# Mutations in a nanobody against an Oscillibacter SCP domain

The target is an SCP domain-containing protein from Oscillibacter, possibly one domain of the full protein.

Target sequence: MKKLHKFWTVLAAAALAAALAVPAQATAWEAGTNANISSAAAEKKEDKPLTAEEFSSEVLRLVNEERADEGLESFGTDAKLAKVAAVRAEESATKFAHERPDGRSVSTAFADEGITFVKAGENLGKGQKTPDELVKDWMESKTHRANILSEKFTVAELGFFTNSAGKIYTALMFLTPSES

Starting nanobody: QVQLVESGGGSVQAGGSLRLSCAASGNTKKIRYMGWFRQGPGKEREGVASINVKNGSTYYTDSVKGRFTISQDNAKNTIYLQMNSLKPEDTAMYFCAGVRINEDYPEVAHLTMYWGRGTQVTVSS

Structure prediction before any mutation:
């Protein structure tokens, strides 16, 4: 199987934060057939932006597909690294750089969660609307792709943040844990 | 390759002072941050202090603020940790760390952490 990227035209997920308040509608919206009574569930589900969890899960799935295509093991998960990723995604909306808004190294975000490492990495994304677009952009960039296809990293987690204008910021965090 | 060599550890009475040094050698050009971690008996390694070696900005964990001072001598590729008002709970193996970051790609970071072998600090009551 060669590099196959699923084409994904998920609409403007940029309004995810706002969509969290989407109210439940009448049960008719559940049908999703040809409801001109606005089967809002089906149409809203189709237009509804992905939640942070849905976006993150799909990104990680796509990243692991890219690794499988190259004969690599999937990344493991780590709850502490997930917290680092969430913090970094939000910080990148203030300052889109590996240096944290307070001037500290990104390595301190790992230390804040009690993580020590031999190697770590960070891929930032801003403005991508879908998981497919994000992973495609990273795979087309030599340096972003190198982190994703690294044999040195064993764990990865994605952070997701949407600012007040609906713009999506992501941080894919990579780790080679320290022995102790 | 980067090598980090600590010195200045030892034993001291509570309230005393020690000064640690860490000399970096090898390919140090891309080292952006240097700092100190410590590991006490039965504890995990924790960050103590760090310095951005390019602009001099410093960070301290709360338990050492006001007592410890990190500094650098760029001509010698060396950082220092001045430890004053030492307490028994400061007893630990102290490790120098250096962080290499690729500066050419602001949206992509690949970090390598380099560690020294550590120097023991023992503070007796």
């Amino acid at each position: 199987m060669k590099k196959l990227h699923k084409f994904w035209t998920v609409l403007a997920a940029a309004a995810l934060a706002a969509a969290l308040a989407v109210p439940a509608q009448a049960t008719a919206w559940e049908a999703g057939t040809n409801a001109n009574i606005s089967s809002a569930a089906a149409e809203k589900k189709e237009d509804k932006p992905l939640t942070a969890e849905e976006f993150s899960s799909e990104v990680l799935r796509l990243v692991n597909e890219e690794r499988a295509d190259e004969g690599l093991e999937s990344f493991g998960t780590d709850a502490k690294l997930a917290k680092v990723a969430a913090v970094r995604a939000e910080e990148s909306a203030t300052k889109f750089a590996h240096e944290r808004p307070d001037g500290r190294s990104v390595s301190t975000a790992f230390a804040d969660e009690g993580i020590t490492f031999v190697k770590a990495g960070e891929n930032l994304g801003k403005g991508q609307k879908t998981p497919d677009e994000l992973v495609k952009d990273w795979m087309e960039s030599k340096t972003h792709r190198a982190n994703i296809l690294s044999e040195k990293f064993t764990v990865a987690e994605l952070g997701f943040f949407t600012n007040s204008a609906g713009k999506i910021y992501t941080a894919l965090m990579f780790l080679t844990p320290s022995e102790s | 390759q980067v090598q980090l060599v600590e010195s200045g550890g030892g034993s001291v009475q509570a309230g005393g002072s020690l000064r640690l040094s860490c000399a970096a050698s090898g390919n140090t050009k891309k080292i952006r941050y240097m700092g100190w971690f410590r590991q006490g008996p039965g504890k995990e390694r924790e960050g103590v202090a760090s310095i951005n070696v390019k602009n001099g900005s410093t960070y301290y964990t709360d338990s050492v603020k006001g007592r410890f001072t990190i500094s650098q001598d760029n001509a010698k590729n060396t950082i220092y940790l001045q430890m004053n008002s030492l307490k028994p709970e400061d007893t630990a193996m102290y490790f120098c760390a250096g962080v290499r970051i690729n500066e050419d790609y602001p949206e992509v970071a690949h970090l390598t952490m380099y560690w020294g072998r550590g120097t023991q600090v023992t503070v007796s009551s």

Residues are numbered sequentially along each chain, not by an antibody scheme. The binder's CDR3 runs along the target strand from Val118 to Leu124, making backbone hydrogen bonds and touching the loop residue His98 and the helix residues Thr143 and His144. CDR1 and CDR2 meet the target loop around Arg104.

All structures are computed, and every effect on binding is a judgment from a model's rating of the interface, not a measurement. Each variant is compared with the parent sequence, the best design up to that point.

## CDR2 and the middle of CDR3

The first variant changes Tyr59 to Met in CDR2, and Ile101 to Val and Tyr105 to Pro in CDR3. The original residues rest against target Arg104, His98 and Thr143, respectively. Predicted binding is reduced. No reliable pose emerges, though the loss of aromatic surface may contribute.

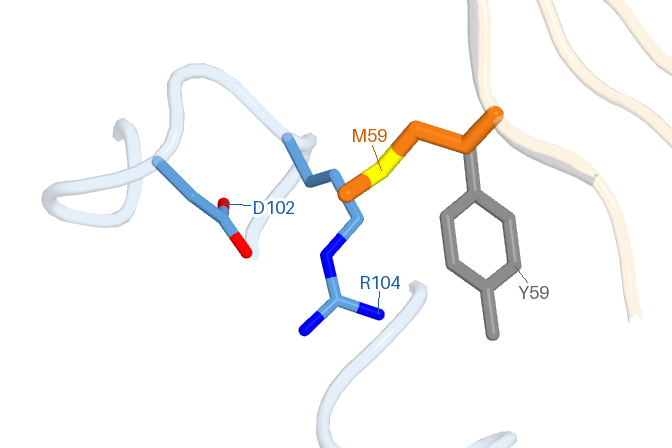
Tyr59 to Met is overlaid on the parent pose near target Asp102 and Arg104, with the old side chain gray, the new one orange and the target blue. In every panel, a dashed line is a polar contact in that particular model; the text follows the consensus of the predictions, so the two can differ.

Next come Glu107 to Gly, Val108 to Thr and Ala109 to Pro. Glu107 touches target Phe96 and His144, Val108 touches Thr143 and His144, and the backbones of Glu107 and Ala109 pair with target Leu124 and Glu122. The variant is inferior by the score, and its placement is uncertain. Proline lacks a backbone NH and could interrupt the pairing.

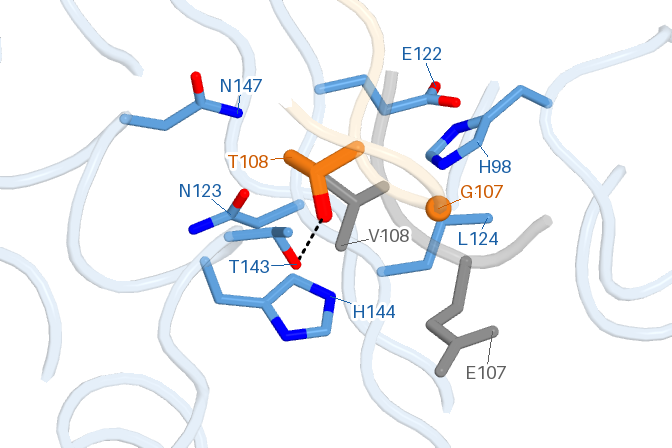
Val108 to Thr and Glu107 to Gly, with target Leu124, Thr143 and His144.

Asn102 to Gly, Ala109 to Glu and Thr112 to Ile are combined. Asn102 has no consistent partner, Ala109 lies against target His98, and Thr112 hydrogen-bonds to target Lys119. The set is predicted to weaken binding, with no dependable pose. Glutamate may crowd the alanine's site, and isoleucine lacks threonine's hydroxyl.

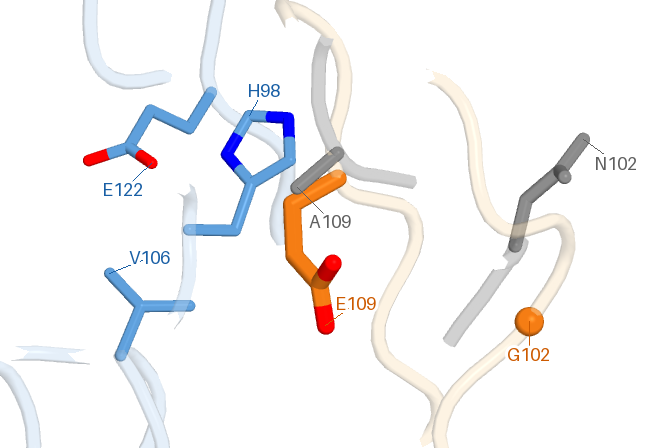
Ala109 to Glu and Asn102 to Gly, with target His98 and Glu122.

Pro106 to Phe and Glu107 to Leu replace residues whose backbones bond to target His98 and Leu124. Predicted binding is reduced. The model cannot place this variant with confidence, so poor accommodation of the hydrophobic side chains is only a possibility.

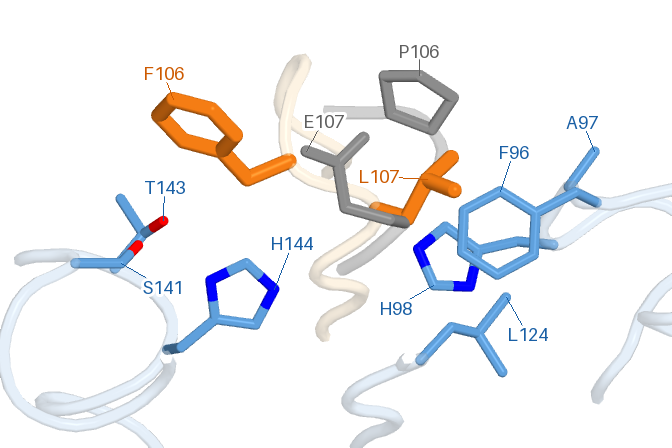
Glu107 to Leu and Pro106 to Phe, with target Phe96, His98 and His144.

Another variant joins Pro106 to Asp, Val108 to Thr and Ala109 to Pro, in the stretch touching target His98, Glu122 and Thr143. It is inferior by the score and has no settled pose. Proline in the paired backbone is again a suspect, although it is not tested alone.

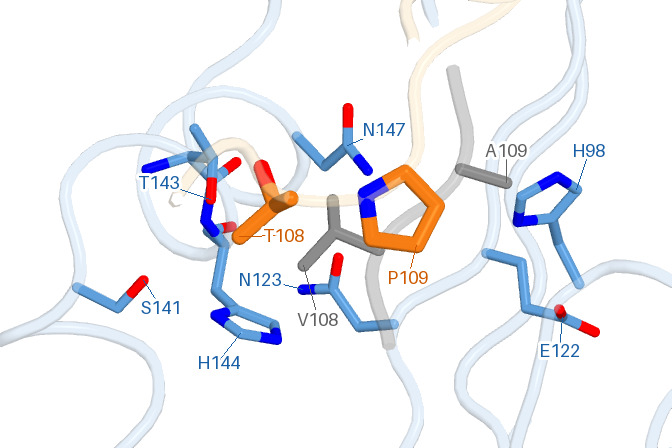
Ala109 to Pro and Val108 to Thr, overlaid on the parent pose near target His98, Glu122 and Asn147.

Pro106 to Glu and Val108 to Thr, in that same stretch, are combined with His110 to Thr, which replaces a contact with target Phe153. Predicted binding is essentially unchanged, and the parent sequence stays. The pose shifts: Glu106 hydrogen-bonds to target Ser141 and Thr108 to target Thr143, while Thr110 only grazes the surface and binder Tyr33 loses its bond to target Glu99. Gains and losses may cancel.

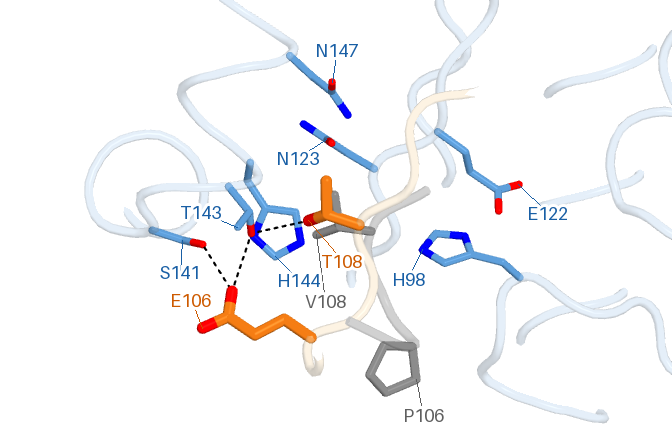
Val108 to Thr and Pro106 to Glu, with target Ser141, Thr143 and His144.

## The Arg104 loop and the surface around Ala120

Binder Tyr33 hydrogen-bonds to target Glu99, Tyr59 leans on target Arg104, and Leu111 sits against target Val106, Ser107 and Ala120. Changing Tyr33 to Ser, Tyr59 to Leu and Leu111 to Lys is predicted to weaken binding greatly. No reliable pose results, plausibly because lysine brings a charge to a largely nonpolar site.

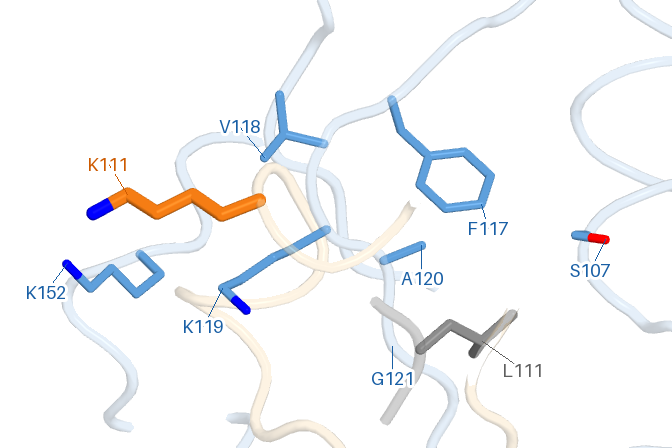
Leu111 to Lys, overlaid on the parent pose near target Phe117 and Ala120.

At the same positions, Tyr33 to Arg, Tyr59 to Val and Leu111 to Ile give a variant that is inferior by the score. Its pose is also uncertain. Isoleucine preserves hydrophobicity, so its different branching or either tyrosine replacement could be responsible.

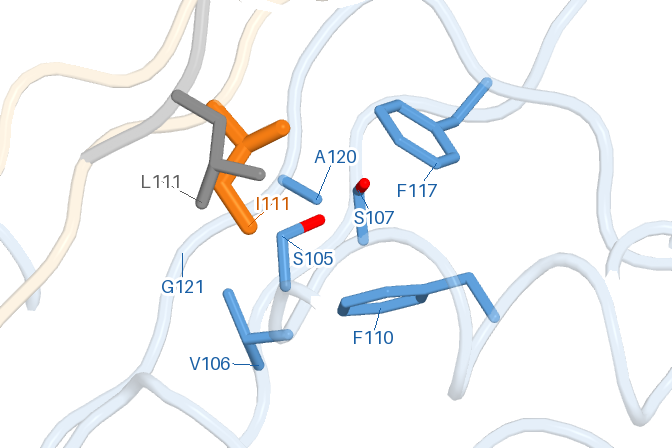
Leu111 to Ile, with target Val106, Phe117 and Ala120.

The next variant carries Glu107 to Asp, Leu111 to Phe and Met113 to Gln. Glu107 lies by target His144, Leu111 by Ala120, and Met113 against Phe117. Predicted binding is greatly improved, and this becomes the parent sequence. Asp107 hydrogen-bonds to His144, Phe111 reaches target Phe117 and Gly121, and Gln113 retains methionine's contacts. Fuller packing and the new bonding may both help, but their shares are unresolved.

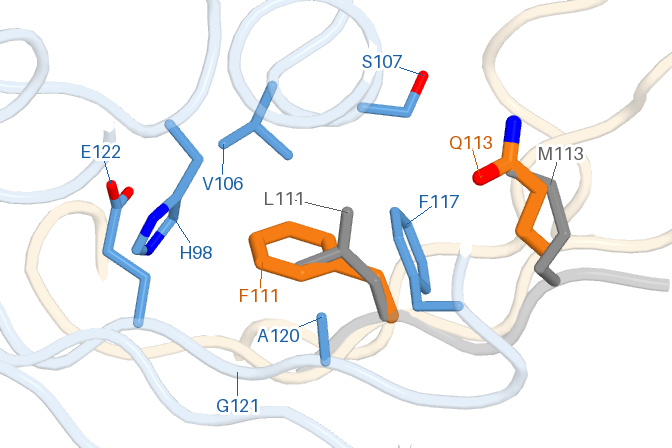
Leu111 to Phe and Met113 to Gln, with target Val106, Phe117 and Gly121.

## CDR1 and the strand-paired segment of CDR3

Pro106 to Ser and Asp107 to Lys replace residues bonded to target His98 and His144, respectively. Predicted binding is reduced. Ser106 bonds to target Thr143 and His144, while Lys107 keeps the pairing with Leu124 but loses the His144 bonds. A long, positive side chain may suit this site poorly, or the loop may miss proline's rigidity.

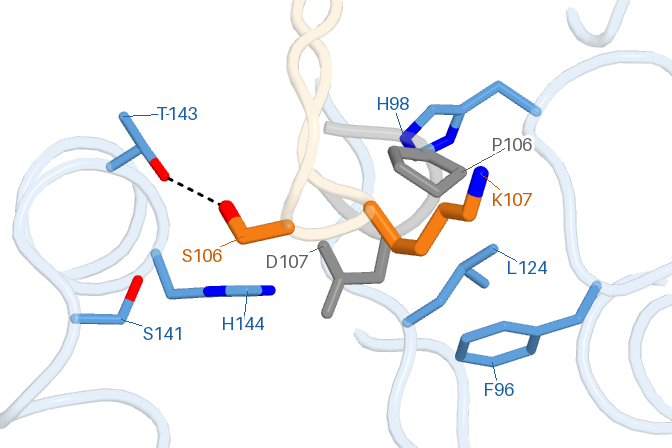
Asp107 to Lys and Pro106 to Ser, with target Phe96, Thr143 and His144.

Tyr33 to Asp is paired with Val108 to Thr. The tyrosine contacts target Glu99, Arg104 and Ser105, and the valine contacts Thr143 and His144. This variant is superior by the score, and both mutations are carried forward. Asp33 hydrogen-bonds to target Ser105 and Ser107, and Thr108 adds bonds to target Asn123 and Asn147. Binder Asn52 and Asn55 also engage the backbone of target Gly103, perhaps because the smaller residue 33 lets CDR2 approach.

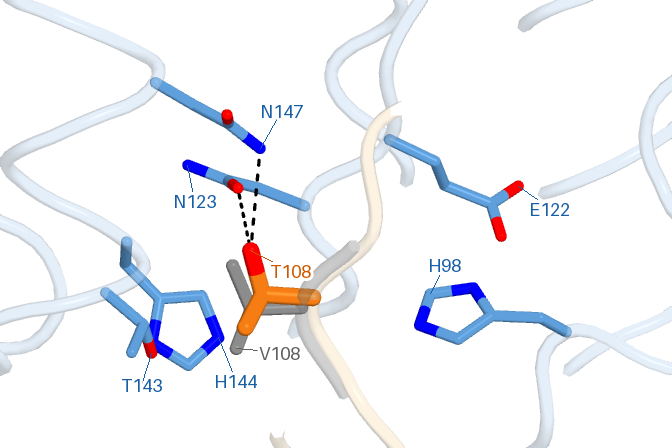
Val108 to Thr, with target Asn123, His144 and Asn147.

Asp33 to Thr, Pro106 to Tyr and Ala109 to Asn alter the partner of the target serines and residues contacting target His98. Predicted binding falls sharply, and no dependable pose remains. Losing the carboxylate or crowding His98 could explain this.

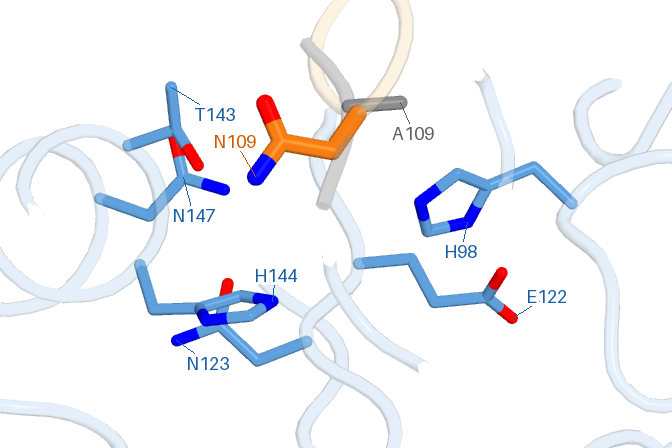
Ala109 to Asn, with target His98, Glu122 and Asn147.

Asp107 to Gly and Phe111 to Leu shrink residues that touch target Phe96 and the patch around Phe110, respectively. Predicted binding is about the same, and neither mutation is kept. Gly107 preserves the backbone bonds to target Leu124 and His144, and Leu111 still covers Val106, Phe117 and Ala120. Those retained contacts appear sufficient here.

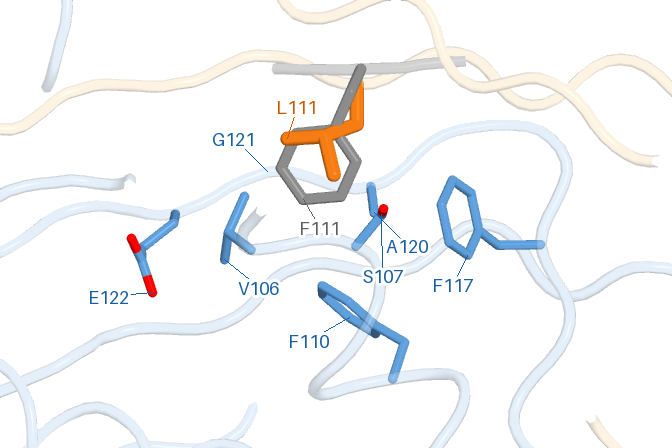
Phe111 to Leu, with target Val106, Phe110 and Phe117.

Thr108 to Arg and Phe111 to Ser replace the partner of target Asn123 and Asn147 and the ring on the nonpolar patch. The variant is far inferior by the score and cannot be placed reliably. Arginine is probably too large for its site, and serine too small and polar for the patch.

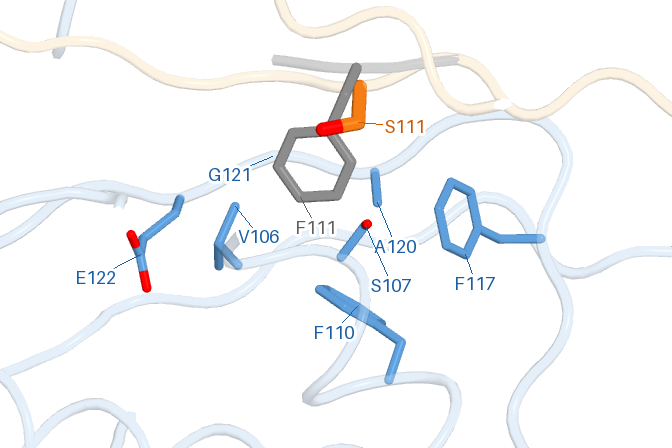
Phe111 to Ser, overlaid on the parent pose near target Val106, Phe110 and Phe117.

Asp33 to Glu, Asp107 to Gly and Thr108 to Val change residues contacting the target serines, Phe96, and Asn123 and Asn147, respectively. Together they are predicted to strengthen binding, and all are kept. Glu33 bonds to both the side chain and backbone of target Ser105 and touches target Thr108. Gly107 retains its backbone bonds, while Val108 still rests against target Thr143 and His144. Glutamate's reach may help, and threonine's hydroxyl appears dispensable, but no mutation is isolated.

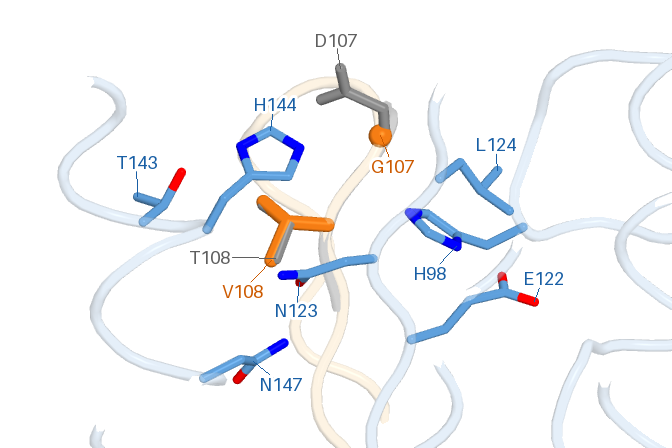
Thr108 to Val and Asp107 to Gly, with target Leu124, Thr143 and His144.

## The complete interface

This last variant is the best overall, with a confidently modelled interface and predicted binding far above the start. Its net mutations are Tyr33 to Glu, Glu107 to Gly, Leu111 to Phe and Met113 to Gln.

Final nanobody: QVQLVESGGGSVQAGGSLRLSCAASGNTKKIREMGWFRQGPGKEREGVASINVKNGSTYYTDSVKGRFTISQDNAKNTIYLQMNSLKPEDTAMYFCAGVRINEDYPGVAHFTQYWGRGTQVTVSS

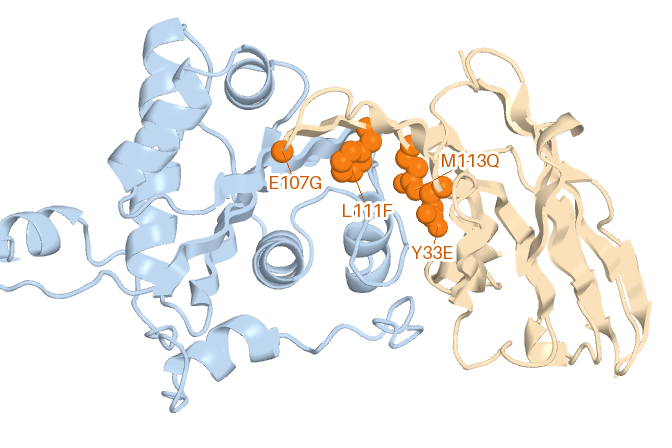
The final complex shows the target in pale blue, the binder in pale orange and the side chains that differ from the start as orange spheres.

The predictions favor a CDR3 whose backbone at positions 107, 109, 111 and 113 pairs with target Leu124, Glu122, Ala120 and Val118. They favor Gly or Asp at binder position 107, Val or Thr at 108, and Ala at 109. Position 111 suits Phe or Leu, covering target Val106, Phe117 and Ala120, and position 113 accepts Gln. In CDR1, an acidic residue 33 facing target Ser105 is favored, with CDR2 asparagines bonding to the same loop.

The predictions argue against proline or larger residues at binder position 109, aromatics at 106, Lys or Leu at 107, Arg at 108, polar residues at 111, and replacing Tyr59. Each of these cautions rests on mutations made in combination.